Nanobody substitutions against a Paenibacillus multi-ubiquitin domain-containing protein

The target is a multi-ubiquitin domain-containing protein from Paenibacillus, possibly a single domain of it: MKPEDQEKDKNVQIFVNARPKTVEKKKLSYREVVELAFGSFDPNPSVVYTVTYSKGINDAKGSLVDGKDVMVHIGMVFHVTKTDKS

The starting nanobody, numbered sequentially along the chain rather than by an antibody scheme: EVQLVESGGGVVQPGGSLRLSCVASRINLKYLEMAWYRQTPGNQRDWLATIESTGKTTYADSVKGRFTVSRDNAKNTVYLQMNSLRPEDTALYYCRDEDGGYWGQGTLVTVSS

The predicted pose of the binder on its target:
């Protein structure tokens, strides 16, 4: 048995709206974070998701917007709100 | 529309077992915290058990050791295994999406000799 042959994508725990979520150790897109928060993504252009994060790599924090992603870090914290501006 | 549909309720004798199912549509349970509650007439819904998207489970003291919550993400389904049932477990049982706040319609469990 070779260690690298047994390695699969490692999952890490993050927090989305104060709930623990298990994700692969990879970049997460804006839309993926919304799906983690609500289980779906509403494509209606009148719906706006506000995504912020903290405890990223090197204690990074900021906003995540559609079309962007962020590298996941163990213990990273996301806050997601949904606003319908119709 | 998001739907949660419970099933598996019925009549069982004290000491018996039942497995409840909660099937979701239009949301992906894999990412969500899911919970089971029960309600008797005239009372608030009581929390029983939670399963986090990580797989971690927590239980109310009244059911700990007797009830087990689990999930099958491929079937988009959450289960509640209920063992050593007692007459006081008689209730309408609900699953809930704790992230989105959606409830199922409930499934009735009656424990009587």
């Amino acid at each position: 048995m070779k260690p690298e042959d047994q390695e699969k994508d490692k999952n890490v725990q993050i927090f989305v709206n104060a709930r623990p979520k298990t994700v692969e150790k990879k970049k997460l897109s804006y839309r993926e974070v919304v799906e983690l928060a609500f289980g779906s993504f509403d494509p209606n252009p009148s719906v706006v998701y506000t995504v912020t994060y903290s405890k990223g790599i090197n204690d990074a924090k900021g906003s995540l917007v559609d079309g962007k992603d962020v590298m996941v870090h163990i213990g990273m914290v996301f806050h997601v709100t949904k606003t319908d501006k119709s | 529309e998001v739907q949660l549909v419970e099933s598996g309720g019925g009549v069982v004798q004290p000491g018996g077992s039942l497995r409840l199912s909660c099937v979701a549509s239009r949301i992906n349970l894999k990412y969500l915290e899911m919970a089971w509650y029960r309600q008797t007439p005239g009372n608030q819904r009581d929390w029983l058990a939670t399963i986090e998207s990580t797989g971690k489970t927590t239980y109310a003291d009244s059911v700990k050791g007797r009830f087990t919550v689990s999930r099958d993400n491929a079937k988009n389904t959450v289960y509640l295994q209920m063992n050593s049932l007692r007459p006081e477990d008689t209730a309408l049982y609900y699953c809930r999406d704790e992230d989105g706040g959606y409830w199922g319609q409930g499934t009735l469990v009656t424990v009587s000799s």

All structures and binding effects here are predicted from modelled interfaces, not measured.

1. With T54E, the binder is predicted to grip the target worse than the starting design does. Thr54, in CDR2, rests against Pro20 on a strand of the target. With the longer, charged glutamate there, the complex has no reliable placement, so there are no new contacts to explain the loss. The starting design remains the incumbent.

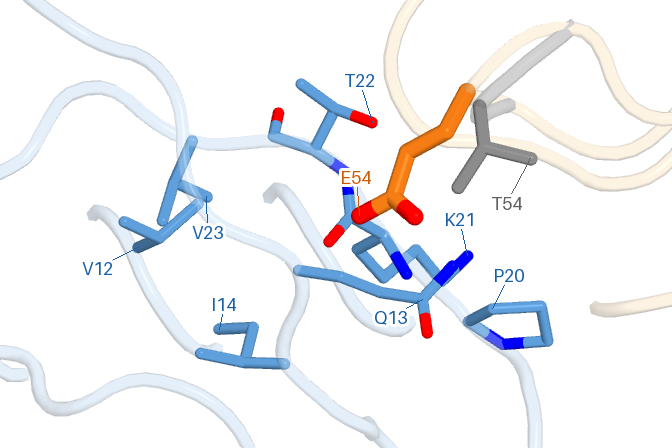
T54E near the target's Pro20, Lys21 and Thr22, with the old side chain in gray, the new one in orange and target residues in blue. The close-ups each come from a single predicted structure, whose polar contacts are dashed; a bond that most other predictions lack is treated as absent in the text.

2. The variant carrying Y31F, L32V and T54V is predicted to engage the target less strongly than the incumbent. In CDR1, Tyr31 lies against the target's Leu36 and makes a backbone hydrogen bond to Lys21, while Leu32 covers Phe38 and Gly39. The substitutions strip the hydroxyls from positions 31 and 54 and shorten position 32. The binding mode becomes uncertain, and no one change can be blamed. None is kept.

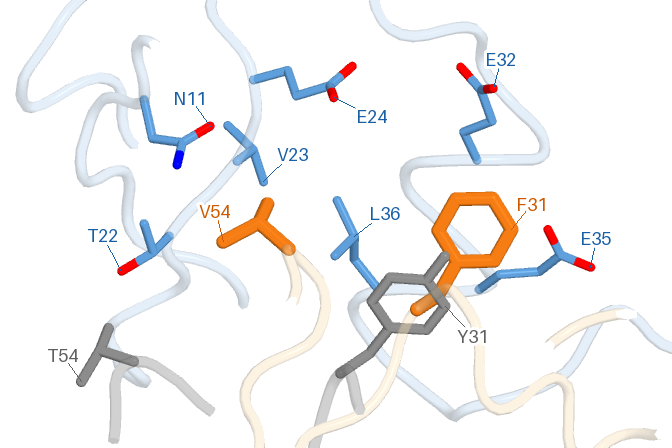
Y31F and T54V, with target residues including Thr22, Glu35 and Leu36.

3. Together, N28T, E33Q and E52V are computed to destabilize binding. In the incumbent, Asn28 of CDR1 hydrogen-bonds to the target's Gly39, main chain to main chain. Glu33, also in CDR1, forms a salt bridge with Arg19, and Glu52 of CDR2 leans on Pro20. The variant settles into no clear position. Glutamine cannot supply the charge for that salt bridge, which is one plausible cost among the three changes. The incumbent stays.

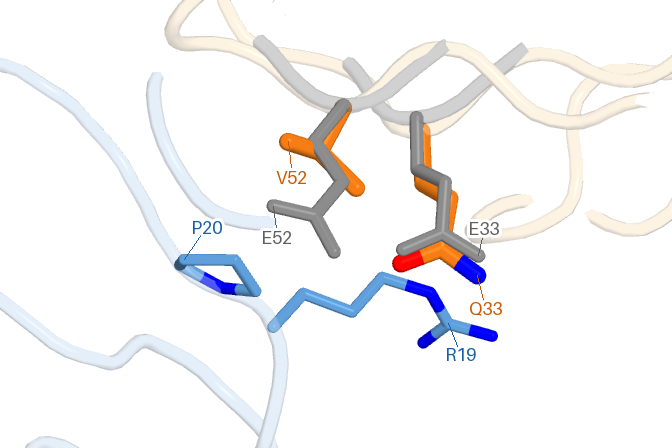
E33Q and E52V beside the target's Arg19 and Pro20.

4. Judged against the incumbent, the D99N variant has a looser predicted hold. Asp99, in CDR3, lies along the target's Arg19 and forms a salt bridge with Lys21. Asparagine keeps the shape but gives up the charge, and the variant cannot be placed with confidence. In this setting the lost ion pair may go uncompensated, and the substitution is set aside.

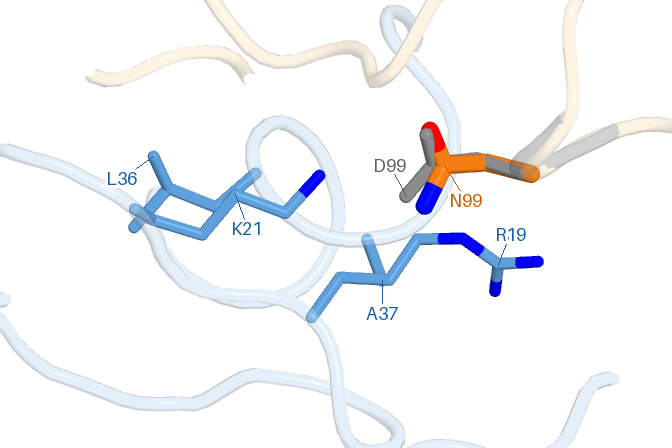
D99N with the target's Arg19, Lys21, Leu36 and Ala37.

5. With L32V alone, the modelled grip is weaker. Leu32 reaches from CDR1 to the target's Phe38 and Gly39, where a helix gives way to a loop. Valine is also hydrophobic, but it is shorter and branches closer to the backbone. No dependable arrangement emerges, so I can only infer that this patch needs leucine's reach. Leu32 stays.

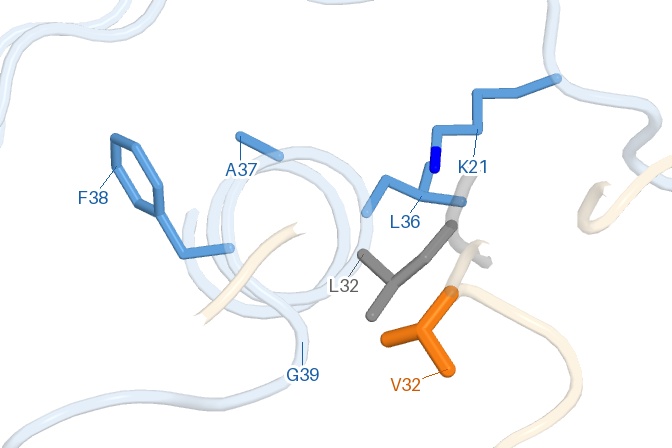
L32V with target residues including Phe38 and Gly39.

6. The variant with D99N, G100N and Y102S, all in CDR3, is predicted to engage the target more strongly than the incumbent. Asn99 gives up the salt bridge to the target's Lys21, but stays against Arg19 and hydrogen-bonds to the backbone of Ala37. Gly100 had no consistent contact, whereas Asn100 sits against Phe38 and hydrogen-bonds to its backbone. Position 102 has no lasting contact as either residue. In CDR1, Ile27 and Tyr31 now also meet Gly39.

Amides suit the end of a helix, where backbone carbonyls often lack partners and an asparagine can donate a hydrogen bond that an aspartate cannot. Since D99N alone lost ground, the gain seems to need one or both of its companions, though their shares cannot be separated. All three carry forward in the new incumbent.

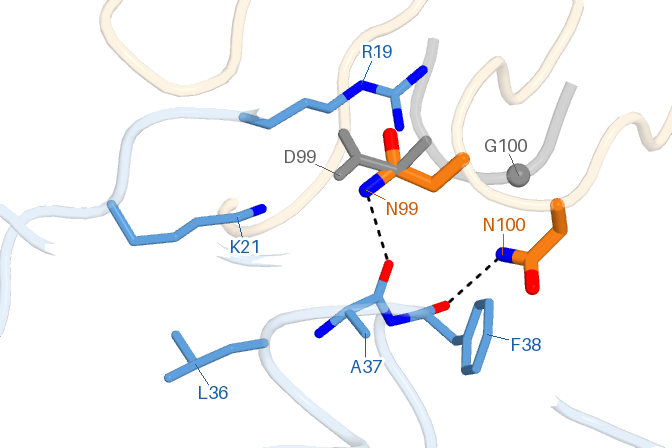
D99N and G100N with target residues including Arg19, Ala37 and Phe38.

7. N99S is computed to be strongly destabilizing for binding. From CDR3, Asn99 bridges the target's strand at Arg19 and its helix at Ala37. Serine can also form hydrogen bonds, but is probably too short to span that gap, and the variant has no well-defined binding mode. Asn99 is retained.

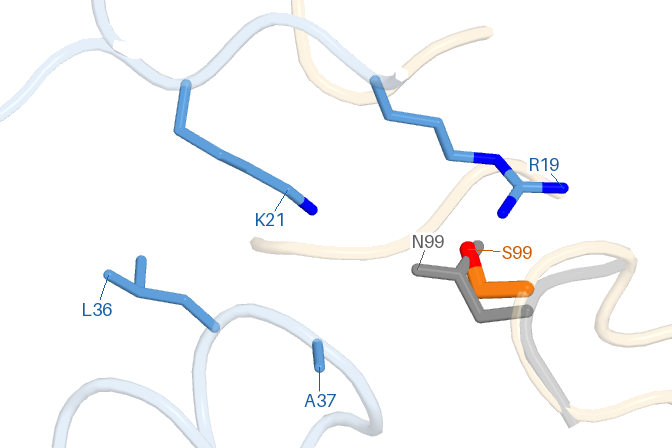
N99S with the target's Arg19, Lys21, Leu36 and Ala37.

8. Against the present incumbent, T54E gives a firmer predicted hold. Where Thr54 touched only the target's Pro20, Glu54 extends along the strand to Lys21 and Thr22, hydrogen-bonding to both the backbone and the side chain of Thr22. A carboxylate on a long arm is well suited to accepting such bonds. The same substitution lost ground in trial 1, and the only difference is the altered CDR3, which perhaps steadies the binder enough for CDR2 to use the extra reach. Glu54 joins the incumbent.

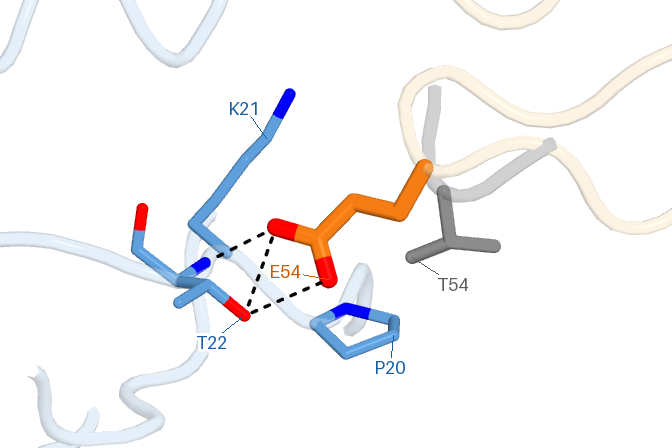
T54E beside the target's Pro20, Lys21 and Thr22.

9. With R26M, the binder is expected to grip the target about as well as before. Arg26, in CDR1, only grazes the target's Ser40, and methionine does the same. Charge seems to matter little at this rim of the interface. The incumbent keeps Arg26.

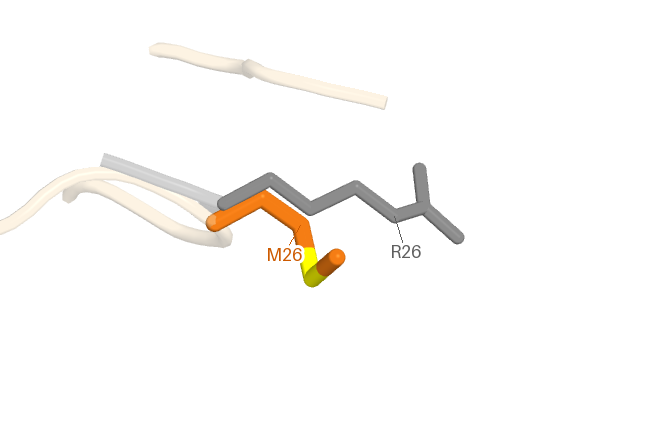
R26M, with no target residue close enough to be drawn.

10. The E33D variant is predicted to engage the target more strongly than the incumbent. Both acids form a salt bridge from CDR1 to the target's Arg19, so the contacts do not explain the gain. Aspartate has one less rotatable bond and may pay less to be held in place. Asp33 carries forward.

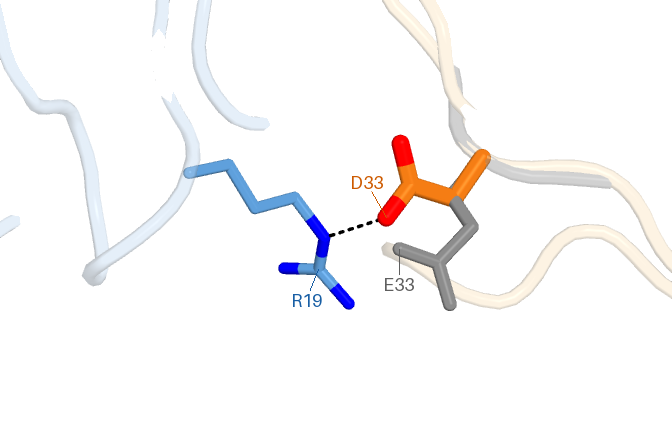
E33D beside the target's Arg19.

11. Combined, R26P, D33S and N100D are computed to destabilize binding severely, and the complex loses any reliable placement. Proline constrains the CDR1 backbone near the target's Ser40, and Ser33 has no charge to pair with Arg19. In CDR3, Asp100 lacks the amide that probably donates the hydrogen bond to the Phe38 backbone. Any of these could be responsible, and all are dropped.

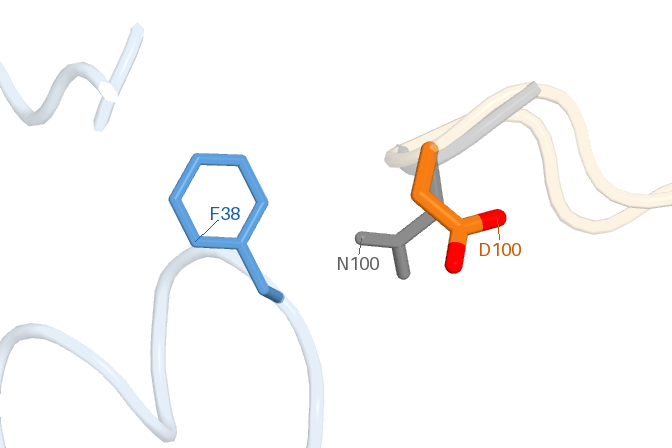
N100D beside the target's Phe38.

12. Compared with the incumbent, the N100Y variant has a far looser predicted hold. Asn100 fits against the target's Phe38 while bonding to its main chain. An aromatic ring might seem a natural partner for phenylalanine, but tyrosine is much bulkier and carries its polar group much farther out. No convincing binding mode is found, which suggests that the compact amide matters more than added surface. Asn100 stays.

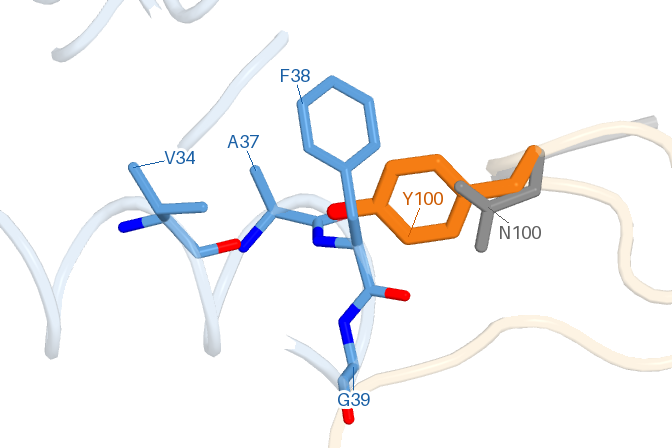
N100Y with the target's Val34, Ala37, Phe38 and Gly39.

13. With E54S, the modelled grip is much worse. Glu54 runs from CDR2 along the target's Pro20, Lys21 and Thr22, whereas Ser54 makes no persistent contact at all. A hydroxyl so close to the binder's backbone apparently cannot reach Thr22. The incumbent is unchanged.

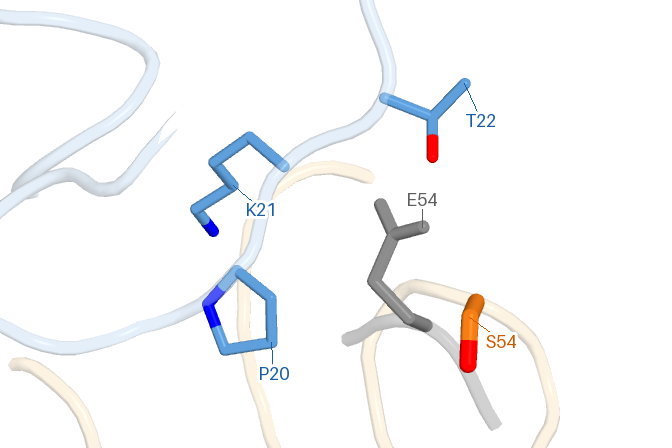
E54S with the target's Pro20, Lys21 and Thr22.

14. The variant with I27F, N28E and N99Y is predicted to engage the target far less strongly than the incumbent. In CDR1, Ile27 rests on the target's Gly39 and Asn28 bonds to its backbone. In CDR3, Asn99 by now hydrogen-bonds to Arg19 as well as to the Ala37 backbone. Every replacement is larger, and the variant's position is uncertain. Crowding is a reasonable guess, but it cannot be assigned to any one site. None is kept.

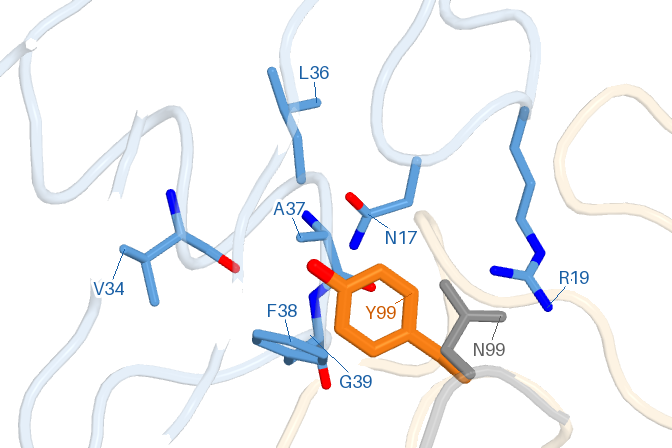
N99Y with target residues including Arg19, Ala37 and Phe38.

15. E54T is computed to be strongly destabilizing for binding. The restored threonine in CDR2 returns to the target's Pro20, but loses Lys21 and the hydrogen bonds to Thr22. This agrees with trials 8 and 13: with the altered CDR3, glutamate's length and carboxylate appear to supply what a short hydroxyl side chain cannot. Glu54 remains.

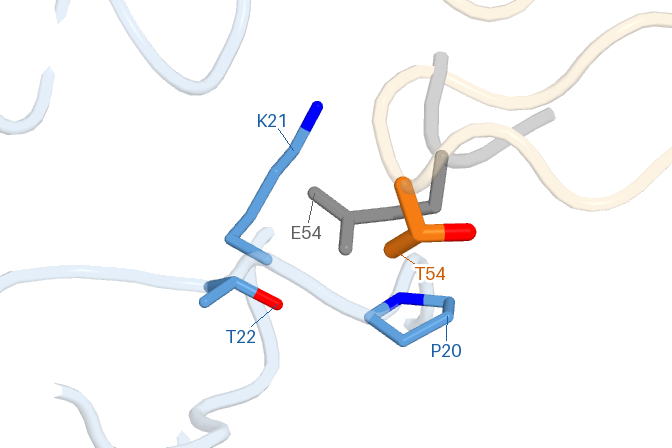
E54T beside the target's Pro20, Lys21 and Thr22.

16. Set against the incumbent, the N100S variant has a much looser predicted hold. Ser100 keeps neither the packing nor the backbone hydrogen bond that Asn100 makes with the target's Phe38, and the binder's Leu32 also loses touch with Gly39. Serine appears too short here, much as tyrosine appeared too large, and the effect spreads from CDR3 to CDR1. Asn100 is retained.

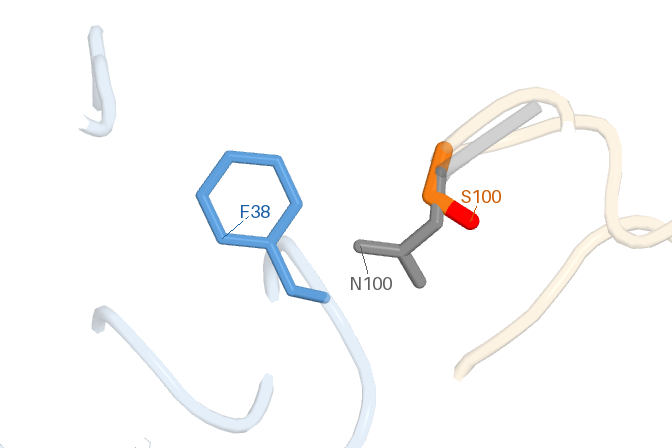
N100S beside the target's Phe38.

The best design overall is the incumbent from trial 10, carrying E33D, T54E, D99N, G100N and Y102S. It is predicted to bind far better than the start, with a confidently modelled interface. Its sequence is: EVQLVESGGGVVQPGGSLRLSCVASRINLKYLDMAWYRQTPGNQRDWLATIESEGKTTYADSVKGRFTVSRDNAKNTVYLQMNSLRPEDTALYYCRDENNGSWGQGTLVTVSS

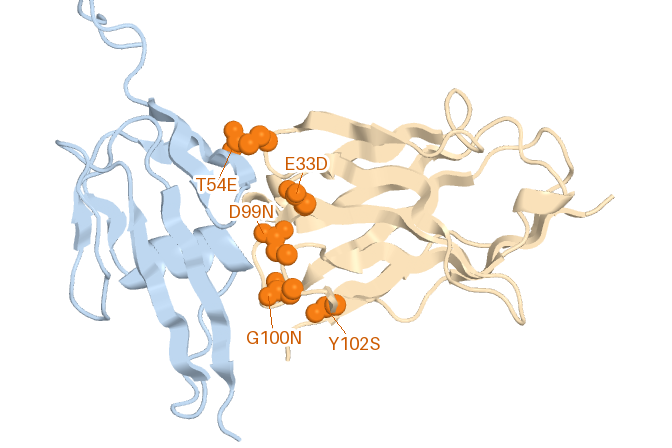
The whole final complex, with the target in pale blue, the binder in pale orange and the side chains that differ from the start as orange spheres.

The predictions favor a binder that holds both the target's strand from Arg19 to Thr22 and its helix end from Glu35 to Gly39. Along the strand, they favor an acid at binder position 33 for Arg19, preferably aspartate, and a long glutamate at 54 for Thr22 once the altered CDR3 is in place. Backbone hydrogen bonds involving the binder's Tyr31 and Glu98 also tie down this strand. At the helix end, they favor asparagines at both 99 and 100, which bond to the main chain of Ala37 and Phe38. The binder's Ile27, Tyr31 and Leu32 supply the packing around that end, and Asn28 adds a main-chain bond to Gly39. Position 26 tolerates methionine, and 102 makes no lasting contact.

The predictions disfavor shortening Leu32, placing serine at 54, 99 or 100, and placing tyrosine at 100. Removing the charge at 33 or enlarging 27, 28 and 99 also fares badly, though these were tried only in combination. Both D99N and T54E lose ground on the starting design yet belong to the best one, so each side chain has to be judged together with the loops around it.